How does a nanobody grip a patch of helices and loops where greasy side chains sit among charged and polar ones? It has to cover the first kind without stranding the second, which need new hydrogen-bond partners once water is displaced. That was the problem posed by a BON domain-containing protein from Micromonospora siamensis.

Target sequence: MVMFWPFPDDHTWGGAAGVPDLGDDDARIATAVARLLATHAATRRQRLTVSAQNRVVILTGAVSDPHARRIAGTLAWQAPGVADVCNALRLPTPRQRA

Starting nanobody: QVQLQESGGGLVQAGGSLRLSCTTSGLTSSIIVMSWFRQAPGEEREFVGAIYRRVGLTDYADSVKGRFTISRDNAKNTFYLQMNSLKTEDTAVYYCAAISSTGTNLMDPYDYWGQGTQVTVSS

Backbone model:
Amino acid sequence: MVMFWPFPDDHTWGGAAGVPDLGDDDARIATAVARLLATHAATRRQRLTVSAQNRVVILTGAVSDPHARRIAGTLAWQAPGVADVCNALRLPTPRQRA
Amino acid sequence: QVQLQESGGGLVQAGGSLRLSCTTSGLTSSIIVMSWFRQAPGEEREFVGAIYRRVGLTDYADSVKGRFTISRDNAKNTFYLQMNSLKTEDTAVYYCAAISSTGTNLMDPYDYWGQGTQVTVSS
């Protein structure tokens, strides 16, 4: 699992390195999704990891309930340029009783 | 750049209705969320509700659910807050605020704010 915290205090515009700018669009998408997740009551207190690759948003981490998971996916689709969303958020596993 | 201007505030009796408008101009296609906030004297600013770019997603504070509705008219670049069944505790200055797809501030996602419009609900 790759943790991606979009722009924890460092961001790089990839055009200066001469590499095709696929990651540039992905960085903008990941940033927009992270900012969207900060707005909604269901998601703003959840610790989520957002990354984007080839315009596919990947959501990872754990959320408290299925509603938070569904809203996070819907919010990811709000960012312009998203081609697909991989919602890999996990829910708490109930503790087994023996 | 995006500019926001609220209008439609005023005095209304409890139980009444009022519709606020937020007119947007500039780079309006960059707006991905439009939200309403309110602030009563001596209180912190309070989230009221939000409408998201794609159809079907809204969010409302519990205190206004079922009474307030956010909508938009893309032809007029205008967002609305329809307030029904108004109570005296709804008295506040109401602000619209926008999140841009090009914004980068992770600590505060609202890039643009209107100047506010006063709503006063009398009993």

Every structure and outcome here was computed, and none was confirmed by experiment. Numbering runs sequentially along each chain, without an antibody scheme, and residues are the nanobody's unless labelled as the target's. Each step mutated the parent sequence, the best design up to that point.

The first step, Leu106Pro, replaced a leucine in the CDR3 loop that rested on target Arg35. Against the parent sequence, it was predicted to lose heavily on binding. Proline only grazed target Ala38, and Arg53 lost a backbone hydrogen bond to target Gln78. The rigid ring may have distorted the loop.

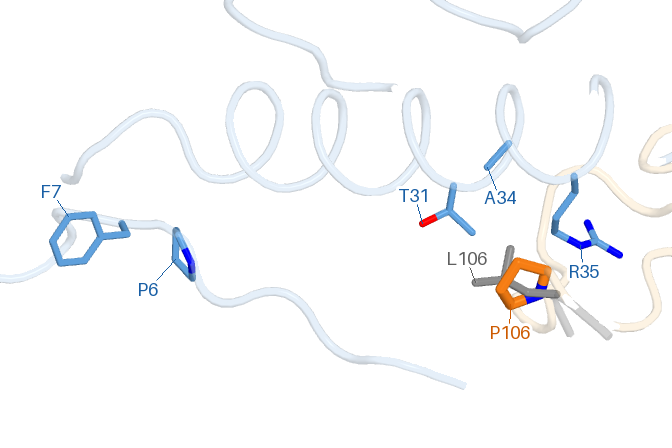
Leu106Pro, with the old side chain gray, the new one orange, and target residues including Thr31, Ala34 and Arg35 blue. Only one of the repeated predictions is pictured each time, with dashes for its possible hydrogen bonds; only those that persist from model to model count as bonds in the text.

Next came Met34Phe, Ile99Leu, Gly103Asp and Pro109Tyr. Met34 in CDR1 had no steady contact; in CDR3, Ile99 and Pro109 touched target Thr39, and the Gly103 and Pro109 backbones bonded to target Arg35. With these mutations, binding was expected to be poorer. Tyr109 lay against target Ala38 and gave up proline's contacts, one plausible cause.

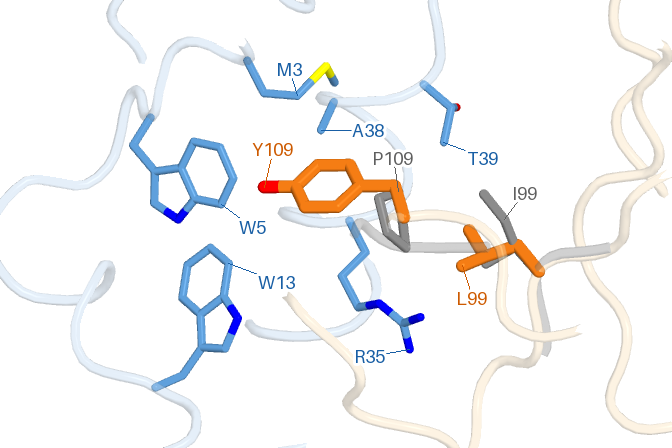
Pro109Tyr and Ile99Leu near target Arg35, Ala38 and Thr39, with the old binder laid onto the new pose.

Ile32Asp changed a CDR1 residue nestled against target Leu36 and Pro80. The variant was modelled as neither stronger nor weaker than its parent. Asp32 traded that packing for a backbone hydrogen bond to target Gln78 while CDR2 contacts rearranged, apparently an even exchange. The parent sequence stayed.

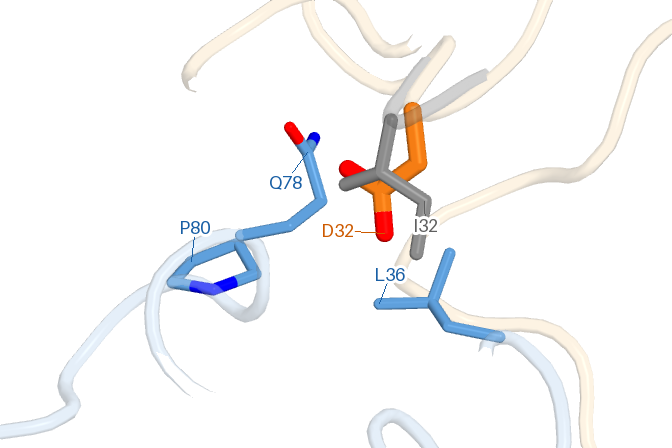
Ile32Asp beside target Leu36, Gln78 and Pro80.

Ile32Asp returned with Arg53Leu, Ser100Val and Asn105Asp. Arg53 in CDR2 had hydrogen-bonded to target Gln78, and the Ser100 and Asn105 backbones to target Arg35. Predicted affinity went up, and all four entered the parent sequence. Backbone bonds persisted at those three positions, Asp32 again bonded to target Gln78, and Arg54 reached target Pro80. Since Ile32Asp alone had tied, the gain probably needed at least one companion.

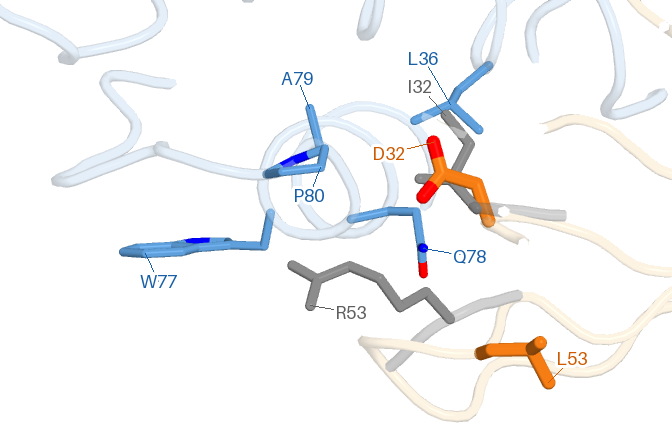
Ile32Asp and Arg53Leu near target Leu36, Gln78 and Pro80.

Ile99Val shortened the side chain lying against target Thr39. It won on predicted binding and was carried forward. Valine only brushed target Arg35 and Thr39, so added contact cannot explain the gain; the smaller residue may have eased crowding.

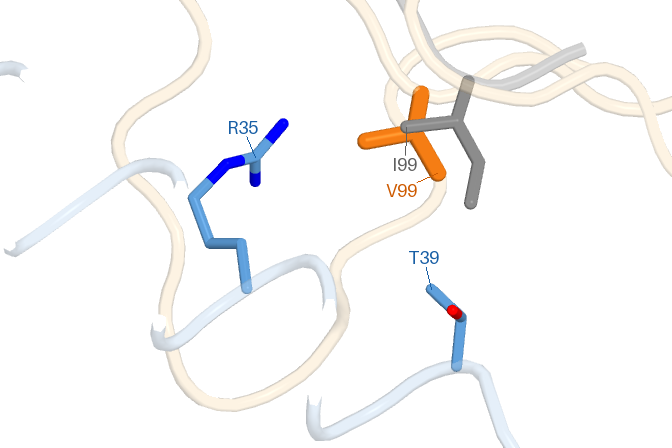
Ile99Val beside target Arg35 and Thr39.

Asp108Asn neutralized a CDR3 residue that skimmed target Arg35. Binding was expected to be comparable, and the mutation was left out. Asparagine made the same glancing contact, suggesting that this charge mattered little.

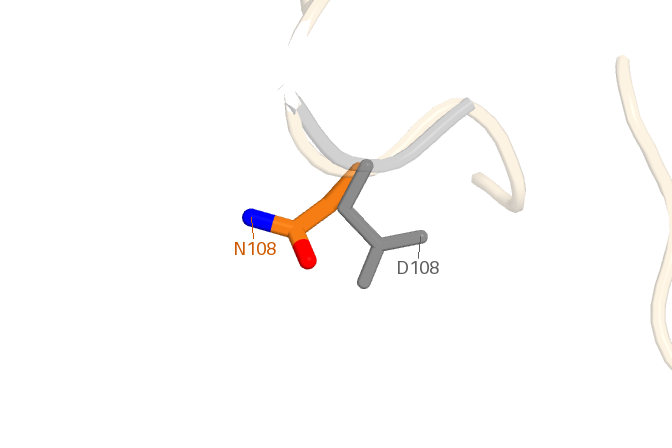
Asp108Asn, with no target residue close enough to draw.

Another step combined Leu57Phe, Val100Pro, Ser101Tyr and Asp111Arg. Leu57 had touched target Ile71 and Ser101 target Pro80, while the Val100 backbone and an Asp111 salt bridge held target Arg35. The variant was predicted to be a far weaker binder and could not be placed reliably. Turning the arginine's negative partner positive is a likely culprit, though it was never tested alone.

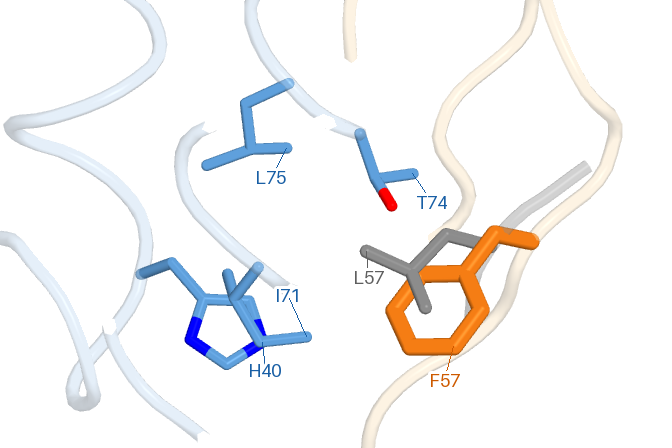
Leu57Phe laid onto the earlier pose, near target His40, Ile71, Thr74 and Leu75.

Val33Ile enlarged a CDR1 residue just within reach of target Leu36. Computed affinity went down. Isoleucine pressed against target Leu36 and Thr39, but Tyr52 lost its own contact with that leucine, so the extra bulk may have displaced a more useful neighbor.

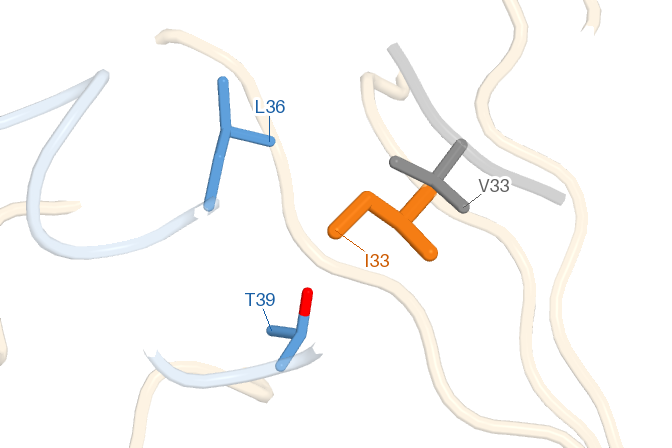
Val33Ile beside target Leu36 and Thr39.

Asp32Ser, Ser101Leu and Gly103Tyr altered residues that met target Gln78, Pro80 and Arg35, respectively. The trio lost by a wide margin on predicted binding. Leu101 spread across target Ala32, Arg35, Leu36 and Pro80, yet Leu53 lost its bond to target Gln78 and Pro109 its packing on target Arg35. Larger side chains may have pushed the loops out of position.

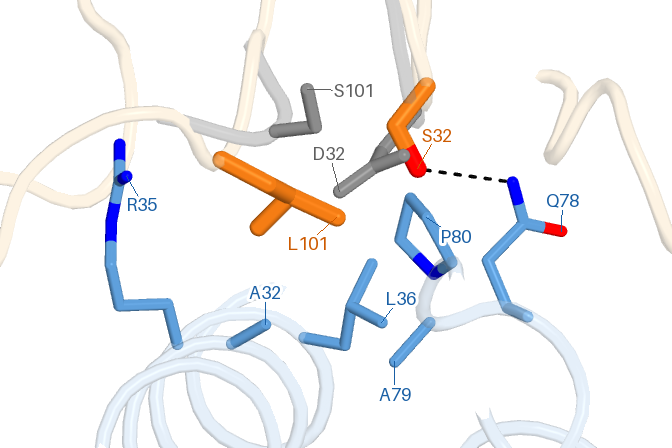
Ser101Leu and Asp32Ser near target Arg35, Leu36, Gln78 and Pro80.

Asp59Tyr, Val100Asn, Leu106Phe and Pro109Lys followed. Asp59 in CDR2 had leaned on target His40, and the other three all contacted target Arg35. With these changes, binding was expected to be much poorer. The nanobody adopted a different pose in which Asn100 and Lys109 had no steady partners, perhaps because the fit around the arginine had been disrupted.

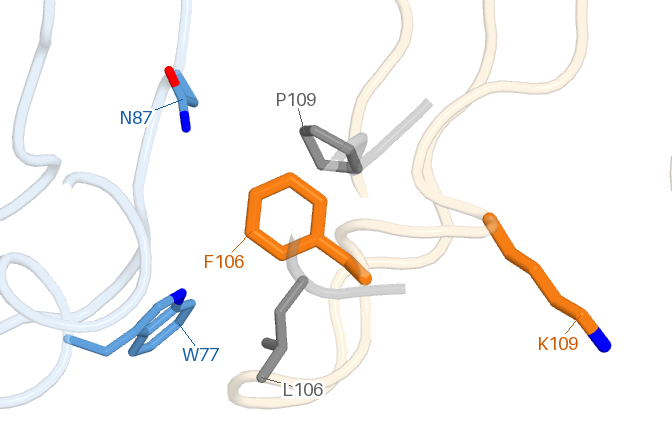
Leu106Phe and Pro109Lys with target Trp77 and Asn87, the old binder laid onto the new pose.

Leu106Gln put a polar side chain where leucine had touched target Thr31 and Arg35. The variant was modelled as binding about as well as its parent and was not kept. Glutamine settled against target Ala34. Leucine thus seemed dispensable, which points to proline itself as the earlier trouble here.

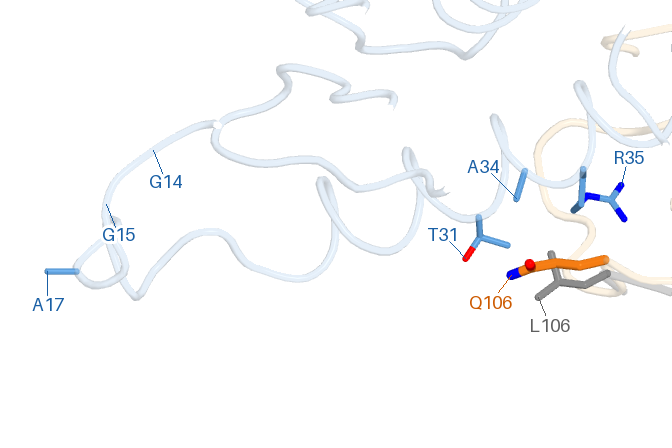
Leu106Gln near target Thr31, Ala34 and Arg35.

Asp32Ile and Leu53Val, at two backbone partners of target Gln78, were joined by Val99Phe and Asp108Phe, at two light contacts of target Arg35. Predicted affinity fell sharply. Both bonds to the glutamine vanished, and Phe99 pressed into target Arg35, Leu36 and Thr39. Lost bonds, crowding or both could have been responsible.

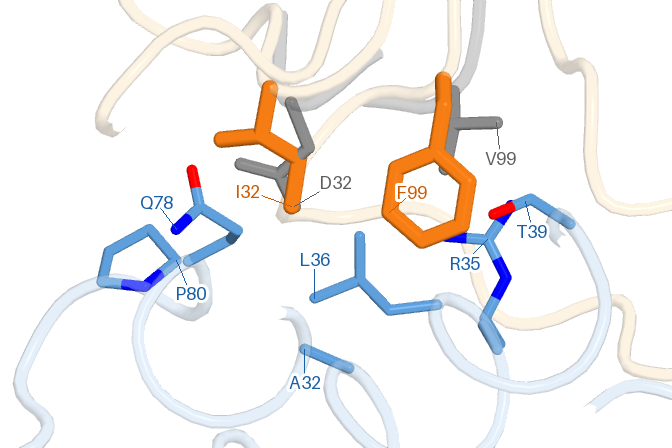
Val99Phe and Asp32Ile near target Arg35, Leu36, Thr39 and Gln78.

Val55Ala came with Val100Lys, Gly103Asn and Asp108Ile. Val55 in CDR2 had covered target Thr74, Trp77 and Gln78, while the others bordered target Arg35. Against the parent sequence, the set was predicted to lose badly. Ala55 retained only target Gln78, to which Leu53 and Arg54 lost their backbone bonds. A loosened CDR2 may have outweighed new bonds elsewhere.

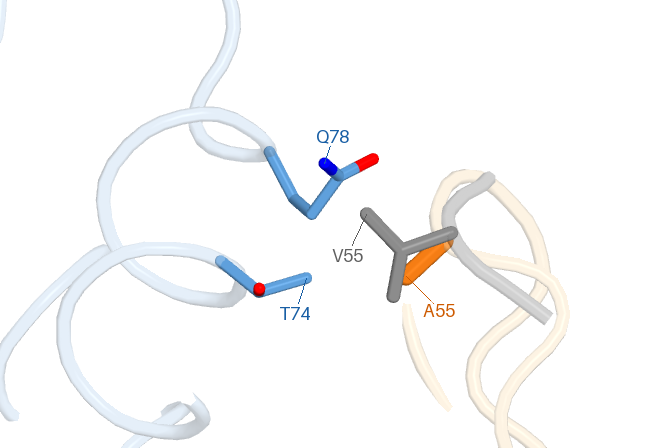
Val55Ala near target Thr74 and Gln78, with the old binder laid onto the new pose.

Val33Ala, Met34Val and Asp108Asn involved little direct contact: Val33 grazed target Leu36, Asp108 grazed target Arg35, and Met34 had no steady partner. Binding was expected to be better, and this became the parent sequence. The new residues stayed just as aloof, but Asp32 gained target Leu36, Leu57 regained target Leu75, and Asp59 bonded again to the backbone of target Ala41. Because Asp108Asn alone had tied, the smaller CDR1 residues plausibly helped their neighbors settle.

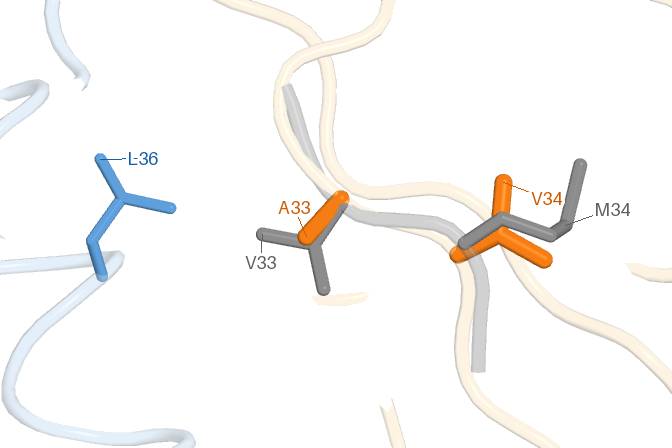
Val33Ala and Met34Val with target Leu36.

Tyr52Leu was then tried with Val99Lys, Gly103Phe and Thr104Ile. Tyr52 in CDR2 had lain against target Leu36, His40 and Leu75 and hydrogen-bonded to target Thr39; the rest flanked target Arg35. The variant was computed to be much the weaker binder, with no dependable pose. Leucine lacks tyrosine's ring and hydroxyl, a likely cost, although any of the four mutations could have contributed.

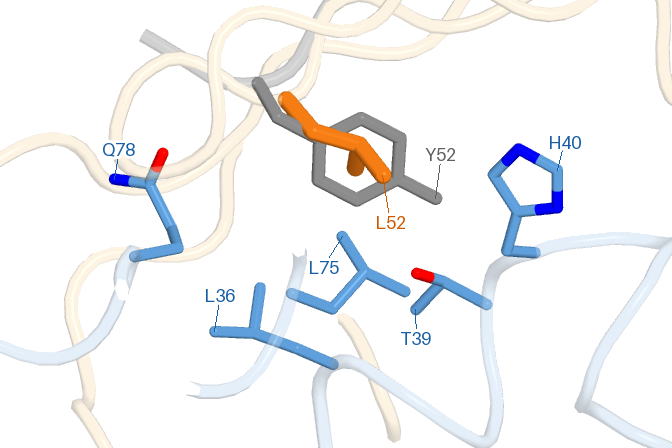
Tyr52Leu laid onto the earlier pose, among target Leu36, Thr39, His40 and Leu75.

Val99Tyr, alone, placed a ring where valine had lightly touched target Arg35, Leu36 and Thr39. Modelled affinity dropped steeply. Tyrosine packed against the helix and bonded to the backbone of target Ala32, but Asp32 lost its packing and Leu53 its bond to target Gln78. Bulk here seemed to pry other parts of the interface away.

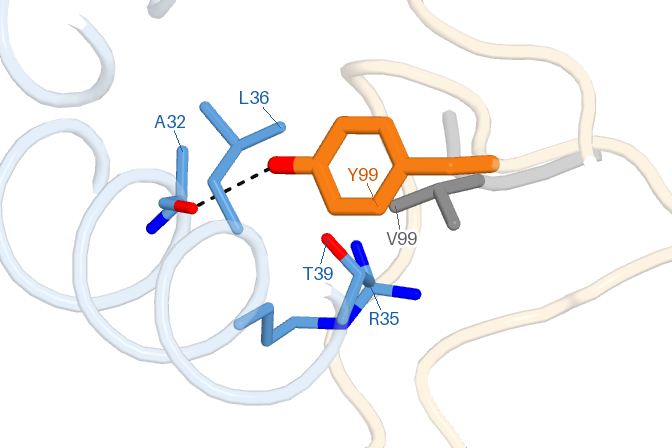
Val99Tyr beside target Ala32, Arg35, Leu36 and Thr39.

Asp32Ile, Gly103Asp, Leu106Ser and Pro109Tyr changed one partner of target Gln78 and three of target Arg35. Together they lost heavily on predicted binding. Ile32 returned to target Leu36 and Pro80 without bonding to the glutamine, Ser106 lost steady contact, and positions 103 and 105 released the arginine. Weakening both polar networks probably did the damage.

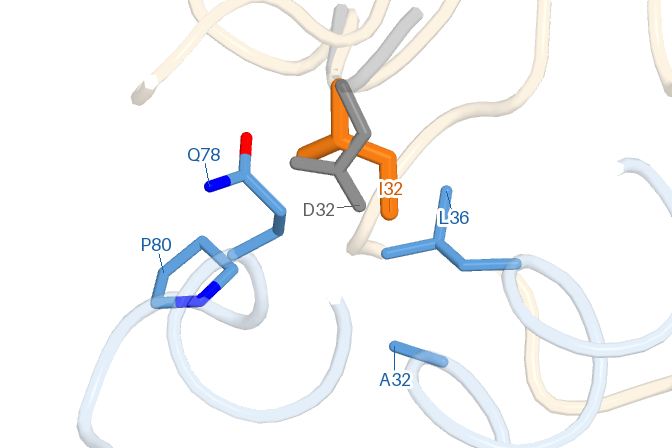
Asp32Ile near target Leu36, Gln78 and Pro80.

Asp59Tyr, Val99Ile and Asp105Thr were made together. Asp59 had met target His40 and Ala41, Val99 had skimmed the helix, and the Asp105 backbone had bonded to target Arg35. Binding was expected to be poorer. Tyr59 and Thr105 kept those partners and Ile99 rested on target Thr39, but Leu57 slipped off target Leu75. The result fits the earlier preference for valine at 99 without isolating it.

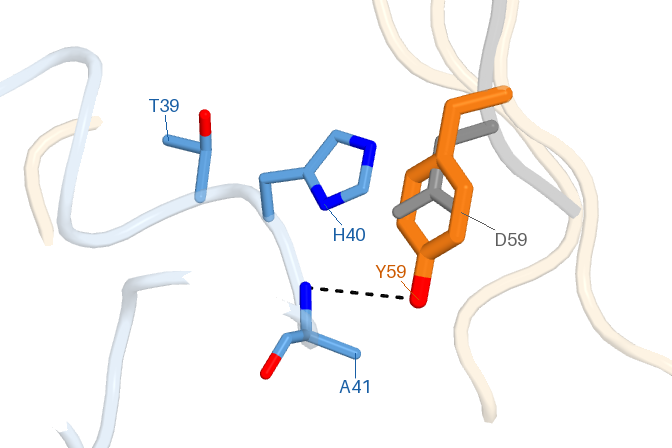
Asp59Tyr beside target Thr39, His40 and Ala41.

The best design carried Ile32Asp, Val33Ala, Met34Val, Arg53Leu, Ile99Val, Ser100Val, Asn105Asp and Asp108Asn. It had a confidently modelled interface and was predicted to bind far better than the starting nanobody.

Final sequence: QVQLQESGGGLVQAGGSLRLSCTTSGLTSSIDAVSWFRQAPGEEREFVGAIYLRVGLTDYADSVKGRFTISRDNAKNTFYLQMNSLKTEDTAVYYCAAVVSTGTDLMNPYDYWGQGTQVTVSS

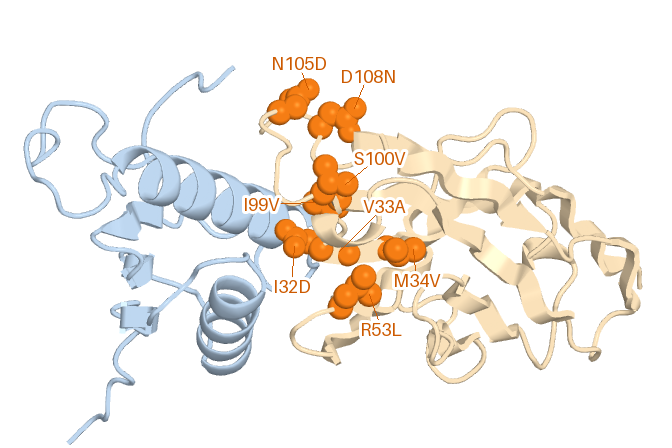
The final complex, with the target pale blue, the binder pale orange and side chains that differ from the start as orange spheres.

For this target, the predictions favor a binder that holds two polar residues, largely through its own backbone. Target Arg35 takes bonds from positions 100, 103, 105 and 109, plus a salt bridge from an acidic residue at 111. Target Gln78 takes bonds from positions 32 and 53 to 55. Around them, the aromatic Tyr52 covers target Leu36, His40 and Leu75 while bonding to target Thr39, and hydrophobic Val55 and Leu57 line the helix leading to the glutamine.

The predictions also favor small side chains at 33 and 99, and tolerate glutamine at 106 and asparagine at 108. They argue against proline at 106 and bulk at 33 or 99. On the weaker evidence of combined mutations, they support keeping Tyr52, Val55, Ser101, Gly103, Pro109 and Asp111. Above all, they disfavor a larger side chain that gains contacts of its own at the expense of its neighbors' hold on the target.